Biochemist: How does a nanobody grip a helical surface where small hydrophobic side chains lie among polar and charged ones? The target is a phosphohydrolase from Cyanophyceae.

Target sequence: MNKPKLTNRFEEALVYATQLHAEQVRRISGVPYISHLLSVTALVLEDGGSEDEAIAALLHDAIEDQGGRRIGEFIRQKFGDKVADIVESCTESDIVPPPPWKERKQKYLENISQGSPEVLRVALADKVHNARSNLTEWDVYGDKAWNQEQRQRTLWFYRSVIAVAQTLTDSRLLEELRRIVKQLEAFE

Starting nanobody, numbered sequentially: QVQLVESGGGSVQAGGSLRLSCAASGRTSSIKLMAWFRQAPGKERENVAVIYTEVDLTYYAESVKGRFTISRDNAKNTVYLQMNSLKPEDTAVYYCAARAKPRPGVRGPEEFDYWGQGTQVTVSS

Predicted structure:
């Protein structure tokens, strides 16, 4: 029964993610957003994630970034309940206007503390890639892109993710996040 | 190799307050999550509050929100439960619990590695 093979469902998800985020770029670097989605998906697969988890990784920002509830409903219809549930668990807010930044992050932390191992794998992969991006951005762009308050809020969030996740898992993704956060702390 | 010792239990009239303490000793650096549970006669043990030791995050059972506050003093390896506006239905044995090993799943009693002996709280009407 265990068969971590990718099928046509993954191909369809990849095409959909590419189309959905076609005009989106990473905020600081300007790199096409699909770069982030591909990287998170690769981390999930390397960690032993299922096809559902890989599809969820490709689509994990779709609700947040592209269309809220309507996009969430499409994901459920097209890719199934498990994929949709993971994506929803990774979504910080679908409310307009969104709650304040810290309130959203605290809710996110509560969600992952109660999330399945599948949610946790996708969430950690996402934070690993974001933290790696931050490392490059802080090194390359410095204070032009990241002021001290933004850096401190980001470090607080990553430390909080680690603090929660370490009660749930000892996975290699968690260890990688710890390593990167330690490097980010060295910029202080 | 973690030992938990509760204190502060006792009897109080409805509307009163009590403060419970849980002192941890032994290999406390491995403890990442601490909690208070309670068990009333004839009922299952239930989570009351949870606190993370390394970040300022806490969670509460709905039945105690606004009345109970969990807090910690990491220098003393001690967690507190301030219980205000006590009701007779808060009568229970209160247990301190700690998690050192990672576990997936729901946050139930089976997810905690270490337990104190419990302290009785009795709220009379």
């Amino acid at each position: 029964m265990n068969k971590p093979k990718l099928t046509n469902r993954f191909e369809e998800a990849l095409v959909y993610a590419t189309q959905l985020h076609a005009e989106q770029v990473r905020r600081i670097s300007g790199v096409p957003y699909i770069s982030h989605l591909l990287s998170v998906t690769a981390l999930v697969l390397e960690d032993g994630g299922s096809e559902d988890e890989a599809i969820a990784a490709l689509l994990h920002d779709a609700i947040e970034d592209q269309g809220g509830r309507r996009i969430g409903e499409f994901i459920r219809q097209k890719f199934g309940d498990k994929v949709a549930d993971i994506v929803e668990s990774c979504t910080e807010s679908d409310i307009v206007p969104p709650p304040p930044w810290k309130e959203r992050k605290q809710k996110y932390l509560e969600n992952i503390s109660q999330g399945s191992p599948e949610v946790l794998r996708v969430a950690l992969a996402d934070k690993v890639h974001n933290a790696r991006s931050n490392l490059t951005e802080w090194d390359v762009y410095g204070d032009k892109a990241w002021n001290q308050e933004q850096r401190q809020r980001t470090l607080w969030f990553y430390r909080s993710v680690i603090a929660v996740a370490q009660t749930l898992t000892d996975s290699r993704l968690l260890e990688e996040l710890r390593r990167i956060v330690k490097q980010l702390e060295a910029f202080e | 190799q973690v030992q938990l010792v509760e204190s502060g239990g006792g009897s109080v009239q409805a509307g009163g307050s009590l403060r419970l303490s849980c002192a941890a000793s032994g290999r406390t650096s491995s403890i990442k999550l601490m909690a208070w549970f309670r068990q009333a006669p004839g009922k299952e043990r239930e989570n009351v509050a949870v606190i993370y030791t390394e970040v300022d995050l806490t969670y509460y059972a709905e039945s105690v929100k606004g009345r109970f506050t969990i807090s910690r003093d990491n220098a003393k390896n001690t967690v507190y439960l301030q219980m205000n506006s006590l009701k007779p239905e808060d009568t229970a044995v209160y247990y301190c619990a700690a998690r050192a090993k990672p576990r997936p799943g729901v946050r139930g009693p089976e997810e905690f590695d270490y337990w104190g002996q419990g302290t009785q709280v009795t709220v009379s009407s």

Structural biologist: It has to cover the greasy parts while leaving polar groups a partner or access to water. All structures and effects here are predictions, with no binding measurements behind them.

Biochemist: The starting design is our reference. Its Lys101, in CDR3, only grazes target Thr167. What does Lys101Gly do to binding?

Structural biologist: It weakens predicted binding. Glycine grazes the same threonine, so the contacts don't explain the loss.

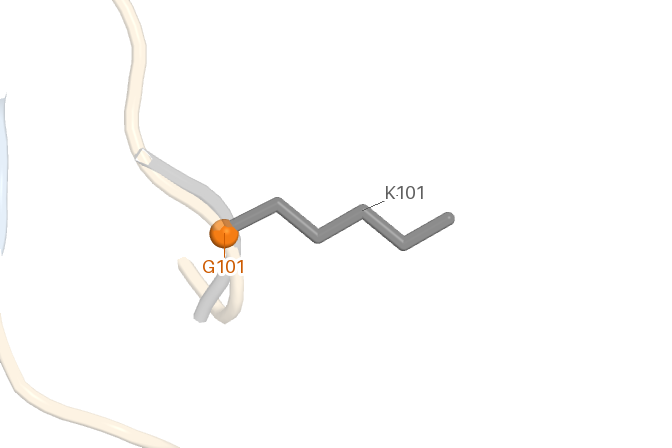
Lys101Gly, old side chain gray and new orange, with no target residue (otherwise blue) near enough to draw. The close-ups each come from a single predicted structure, whose polar contacts are dashed; some don't hold up in repeat predictions, and the text doesn't count them.

Biochemist: Leu57, in CDR2, rests against target Leu109. Would the Leu57Lys mutant be a stronger or weaker candidate?

Structural biologist: Weaker, the prediction suggests. Lysine forms a salt bridge with target Glu110, and binder Leu33 meets target Thr167, but these apparently don't repay the lost hydrophobic contact.

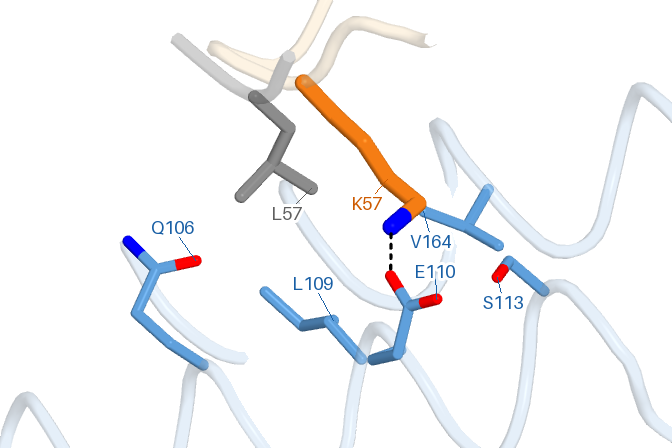
Leu57Lys beside target Leu109, Glu110 and Ser113.

Biochemist: Pro104, in CDR3, lies against target Pro117. Does Pro104Ile give the target a stronger partner?

Structural biologist: No, an equivalent one in the model. Isoleucine keeps that contact and adds target Leu168, so extra packing here seems to offer little.

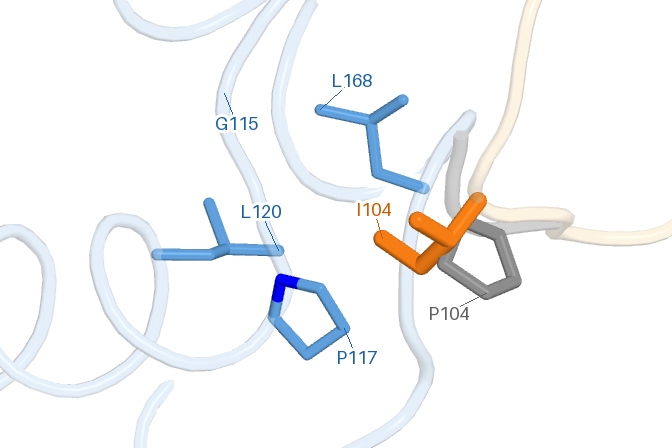
Pro104Ile near target Pro117 and Leu168.

Biochemist: Lys32, in CDR1, touches target Gln166, while Tyr52, in CDR2, covers target Ala163, Val164 and Thr167. Is binding better after Lys32Met with Tyr52Met?

Structural biologist: It's predicted to be far worse, and the nanobody can't be placed reliably. Losing the aromatic ring may be responsible, but this pair doesn't separate the mutations.

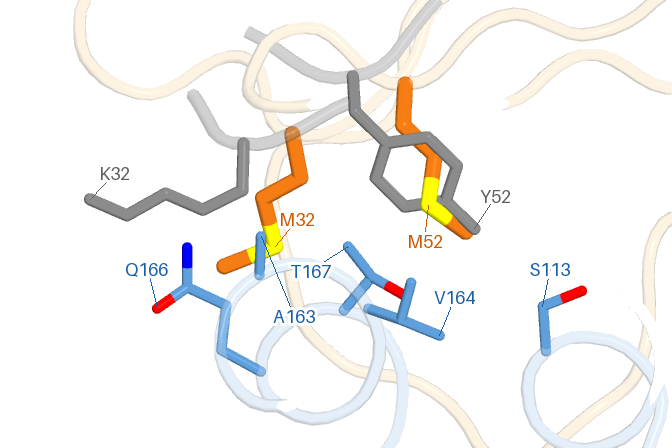
Lys32Met and Tyr52Met with target Ala163, Val164, Gln166 and Thr167.

Biochemist: Back to binder Leu57 and its contact with target Leu109. What does Leu57Trp do?

Structural biologist: It weakens modelled binding, although tryptophan reaches target Leu109, Glu110 and Ser113. Taken with lysine, that suggests a preference for a hydrophobic side chain of moderate size.

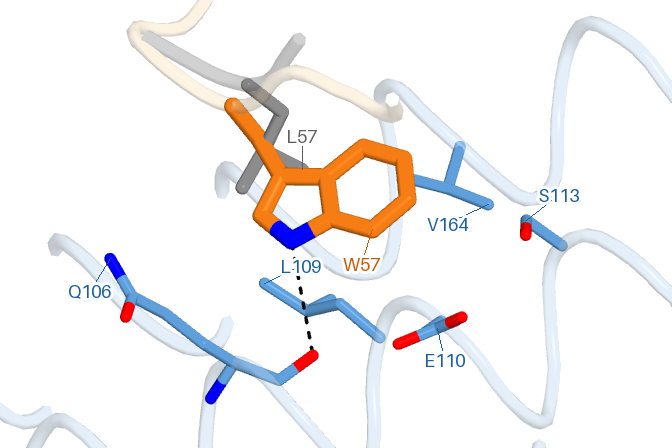
Leu57Trp beside target Leu109, Glu110 and Ser113.

Biochemist: Binder Lys32 leans on target Gln166, and binder Lys101 skims target Thr167. Would Lys32His with Lys101Thr be stronger or weaker?

Structural biologist: Neither; it's predicted to be equivalent. Histidine keeps the Gln166 contact and adds a hydrogen bond to it, while the new threonine has no lasting partner. Binder Asp56 gains a backbone hydrogen bond with target Gln106, and binder Leu57 meets target Glu110. The new polar bonds may merely replace bonds to water.

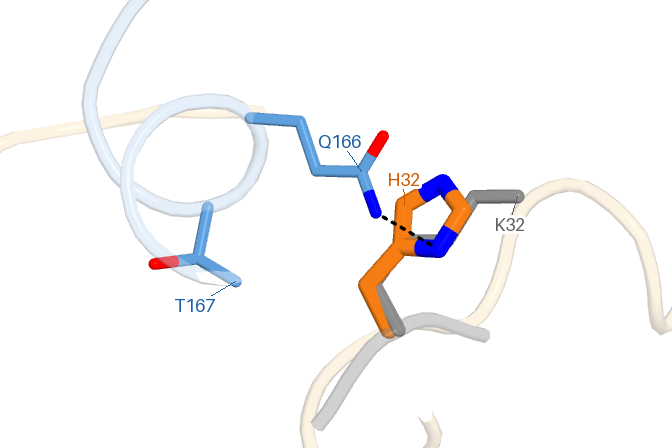
Lys32His near target Gln166 and Thr167.

Biochemist: Arg99, in CDR3, hydrogen-bonds to the backbone of target Thr167. Could you check whether Arg99Asn makes a stronger partner?

Structural biologist: No, an equivalent one by prediction. Asparagine hardly reaches Thr167, so arginine's bond appears dispensable.

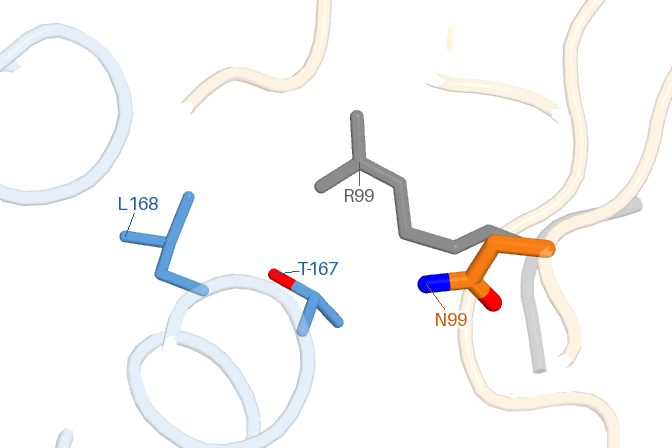
Arg99Asn near target Thr167 and Leu168.

Biochemist: Thr58, in CDR2, makes no consistent contact with the target. Is binding better after Thr58Pro, or not?

Structural biologist: Better in the model, yes, and this becomes the reference. Proline makes no consistent contact either, but binder Tyr59 gains a hydrogen bond to the backbone of target Gln106, and binder Arg107 a salt bridge with target Glu110. Proline restricts the backbone, which may settle the nanobody into a more favorable fit.

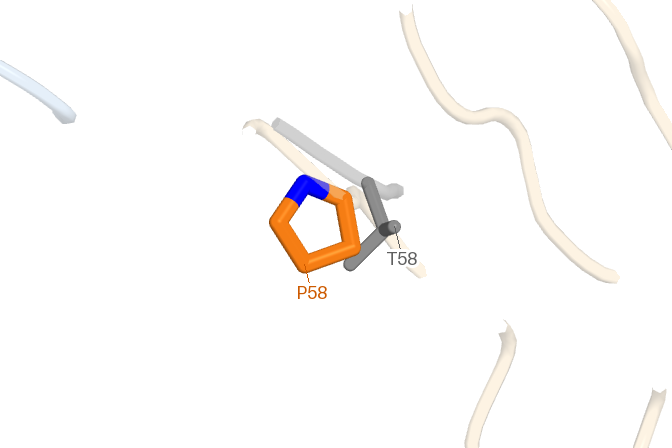
Thr58Pro, with no target residue close enough to draw.

Biochemist: In CDR3, Arg103 shares a backbone-to-backbone hydrogen bond with target Thr167, and Gly105 brushes target Ser113 and Leu168. What do Arg103Asn and Gly105Leu do together?

Structural biologist: They greatly weaken predicted binding, leaving no dependable bound arrangement. Asparagine could make the same backbone bond, so a reshaped loop or crowding by leucine is plausible, though neither is established.

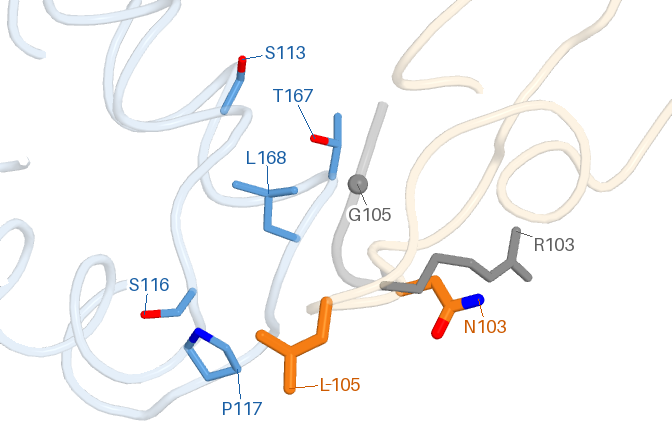
Arg103Asn and Gly105Leu, laid onto the earlier design's pose, near target Ser113, Thr167 and Leu168.

Biochemist: Binder Arg99 still bonds to target Thr167, which binder Lys101 grazes. Would Arg99Lys with Lys101Gly be a stronger or weaker candidate?

Structural biologist: Stronger, by prediction, so both join Pro58 in the reference. Lys99 keeps the hydrogen bond and also lies against Thr167, while Gly101 only grazes it. That packing may help, but Lys101Gly alone is unfavorable in the starting design, and Pro58 is now present, so neither mutation can take sole credit.

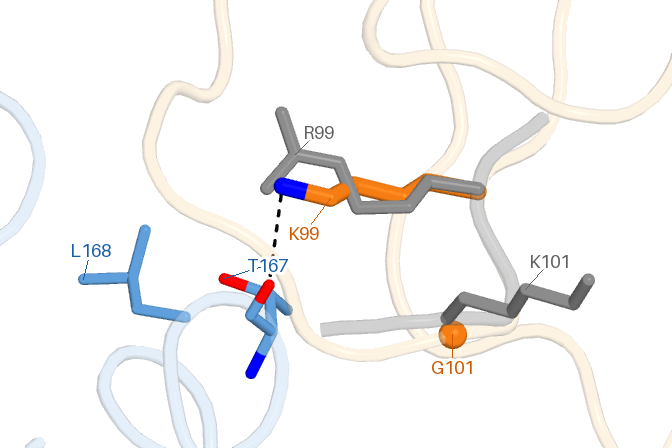
Arg99Lys and Lys101Gly near target Thr167 and Leu168.

Biochemist: Binder Tyr52 covers target Ala163, Val164 and Thr167, and its CDR2 neighbor Val55 touches target Arg159, Ser160 and Ala163. Does Tyr52Thr with Val55Met give a stronger partner?

Structural biologist: No, a far weaker one is predicted, with no trustworthy placement. Threonine may be too short for the patch, or methionine too long for its spot.

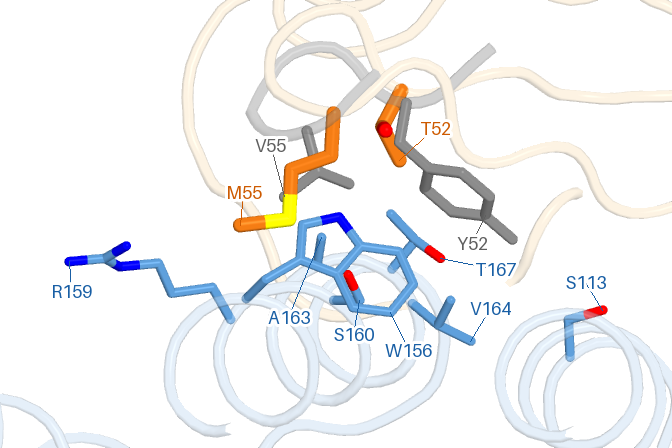
Tyr52Thr and Val55Met with target Arg159, Ser160, Ala163, Val164 and Thr167.

Biochemist: In CDR3, Gly105 skims target Leu168 and Val106 rests on target Ser113. Is binding better after Gly105Val with Val106Gln?

Structural biologist: No, it's computed to be worse. Binder Val105 reaches target Gln114, but the new glutamine finds no stable partner, and binder Arg107 loses its salt bridge with target Glu110. Those losses probably outweigh the gain.

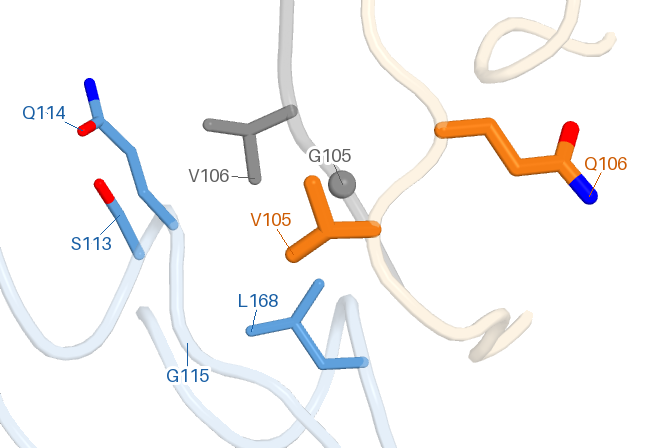
Gly105Val and Val106Gln, with the old binder laid onto the new pose, near target Ser113, Gln114 and Leu168.

Biochemist: Also in CDR3, Pro102 sits against target Thr169, and Arg107 pairs with target Glu110. What do Pro102Met and Arg107Glu do?

Structural biologist: They sharply weaken expected binding, and the complex becomes uncertain. The new glutamate could repel Glu110, and removing proline could loosen the loop; either or both may matter.

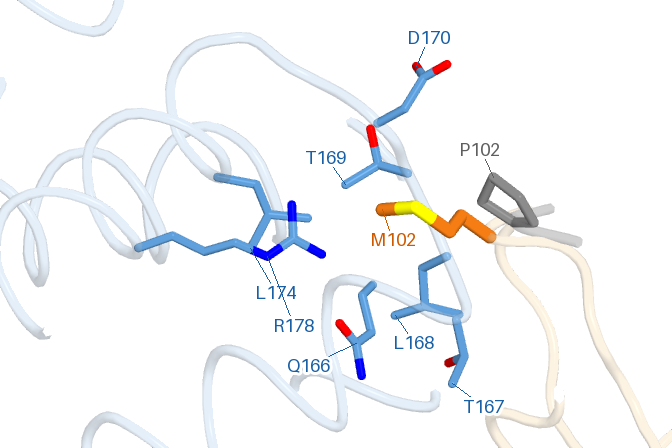
Pro102Met, laid onto the earlier design's pose, near target Leu168, Thr169 and Asp170.

Biochemist: Binder Tyr52 and Val55 lie along the target helix from Arg159 to Thr167. Would Tyr52Phe with Val55Leu be stronger or weaker?

Structural biologist: Weaker, the model suggests. Phenylalanine touches target Ser113, Val164 and Thr167, and leucine target Arg159 and Ser160, so neither covers Ala163. Binder Pro104 gains contact with target Pro117, but binder Lys99 loses its packing against Thr167. Even conservative changes seem to disturb this fit.

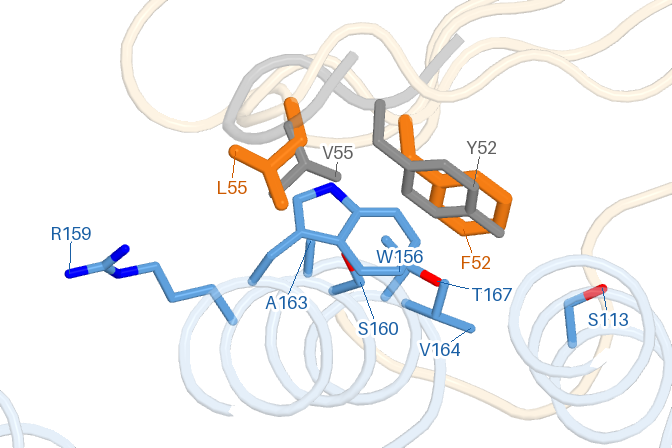
Tyr52Phe and Val55Leu with target Ser113, Arg159, Ser160, Ala163, Val164 and Thr167.

Biochemist: With binder Tyr52 spanning target Ala163, Val164 and Thr167, does Tyr52Leu alone give a stronger partner than the reference?

Structural biologist: No, a far weaker one by prediction. Leucine reaches only Val164. Binder Val55 also loses target Ser160, and binder Tyr59 its bond to target Gln106. The broad ring probably both covers the patch and supports neighboring contacts.

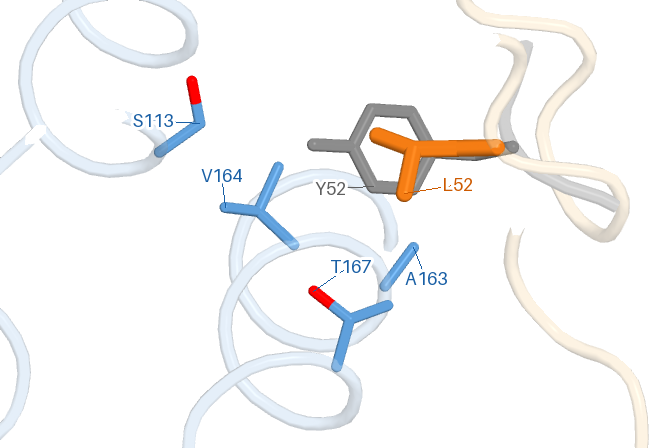
Tyr52Leu beside target Ala163, Val164 and Thr167.

Biochemist: Which design comes out best overall?

Structural biologist: The one carrying Thr58Pro, Arg99Lys and Lys101Gly. It's predicted to be far better than the start, with a confidently modelled interface.

Final sequence: QVQLVESGGGSVQAGGSLRLSCAASGRTSSIKLMAWFRQAPGKERENVAVIYTEVDLPYYAESVKGRFTISRDNAKNTVYLQMNSLKPEDTAVYYCAAKAGPRPGVRGPEEFDYWGQGTQVTVSS

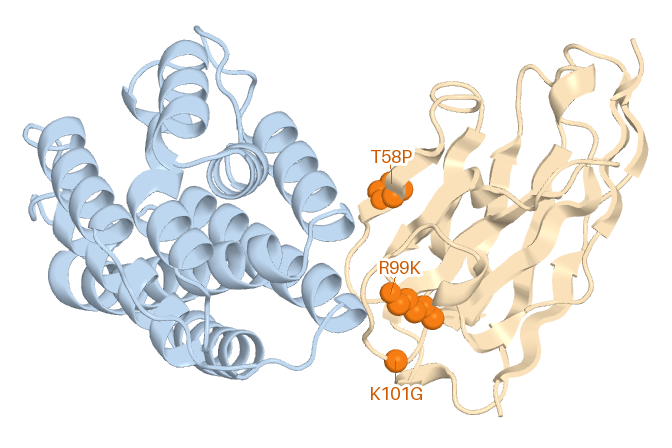
The final complex, target pale blue and binder pale orange, with side chains that differ from the start as orange spheres.

Biochemist: So what does this target want from a binder?

Structural biologist: The predictions favor close hydrophobic coverage from CDR2: aromatic Tyr52 over target Ala163, Val164 and Thr167, compact Val55 beside it, and medium-sized Leu57 on target Leu109. Binder Pro58 seems to help indirectly.

Around that core they favor polar partners: binder Glu54 for target Gln166, binder Tyr59 for the backbone of target Gln106, and positively charged binder Arg107 for target Glu110. In CDR3, Lys99 and the backbone of Arg103 bond to target Thr167, while Pro102 and Val106 rest on target Thr169 and Ser113, respectively. Binder Gly101 is favored only alongside Lys99 and Pro58.

They discourage removing the ring at binder position 52 or putting lysine or tryptophan at 57. Less certainly, since those mutations come in pairs, they discourage enlarging 55 or 105 and reversing the charge at 107. Extra contacts alone don't ensure better predicted binding.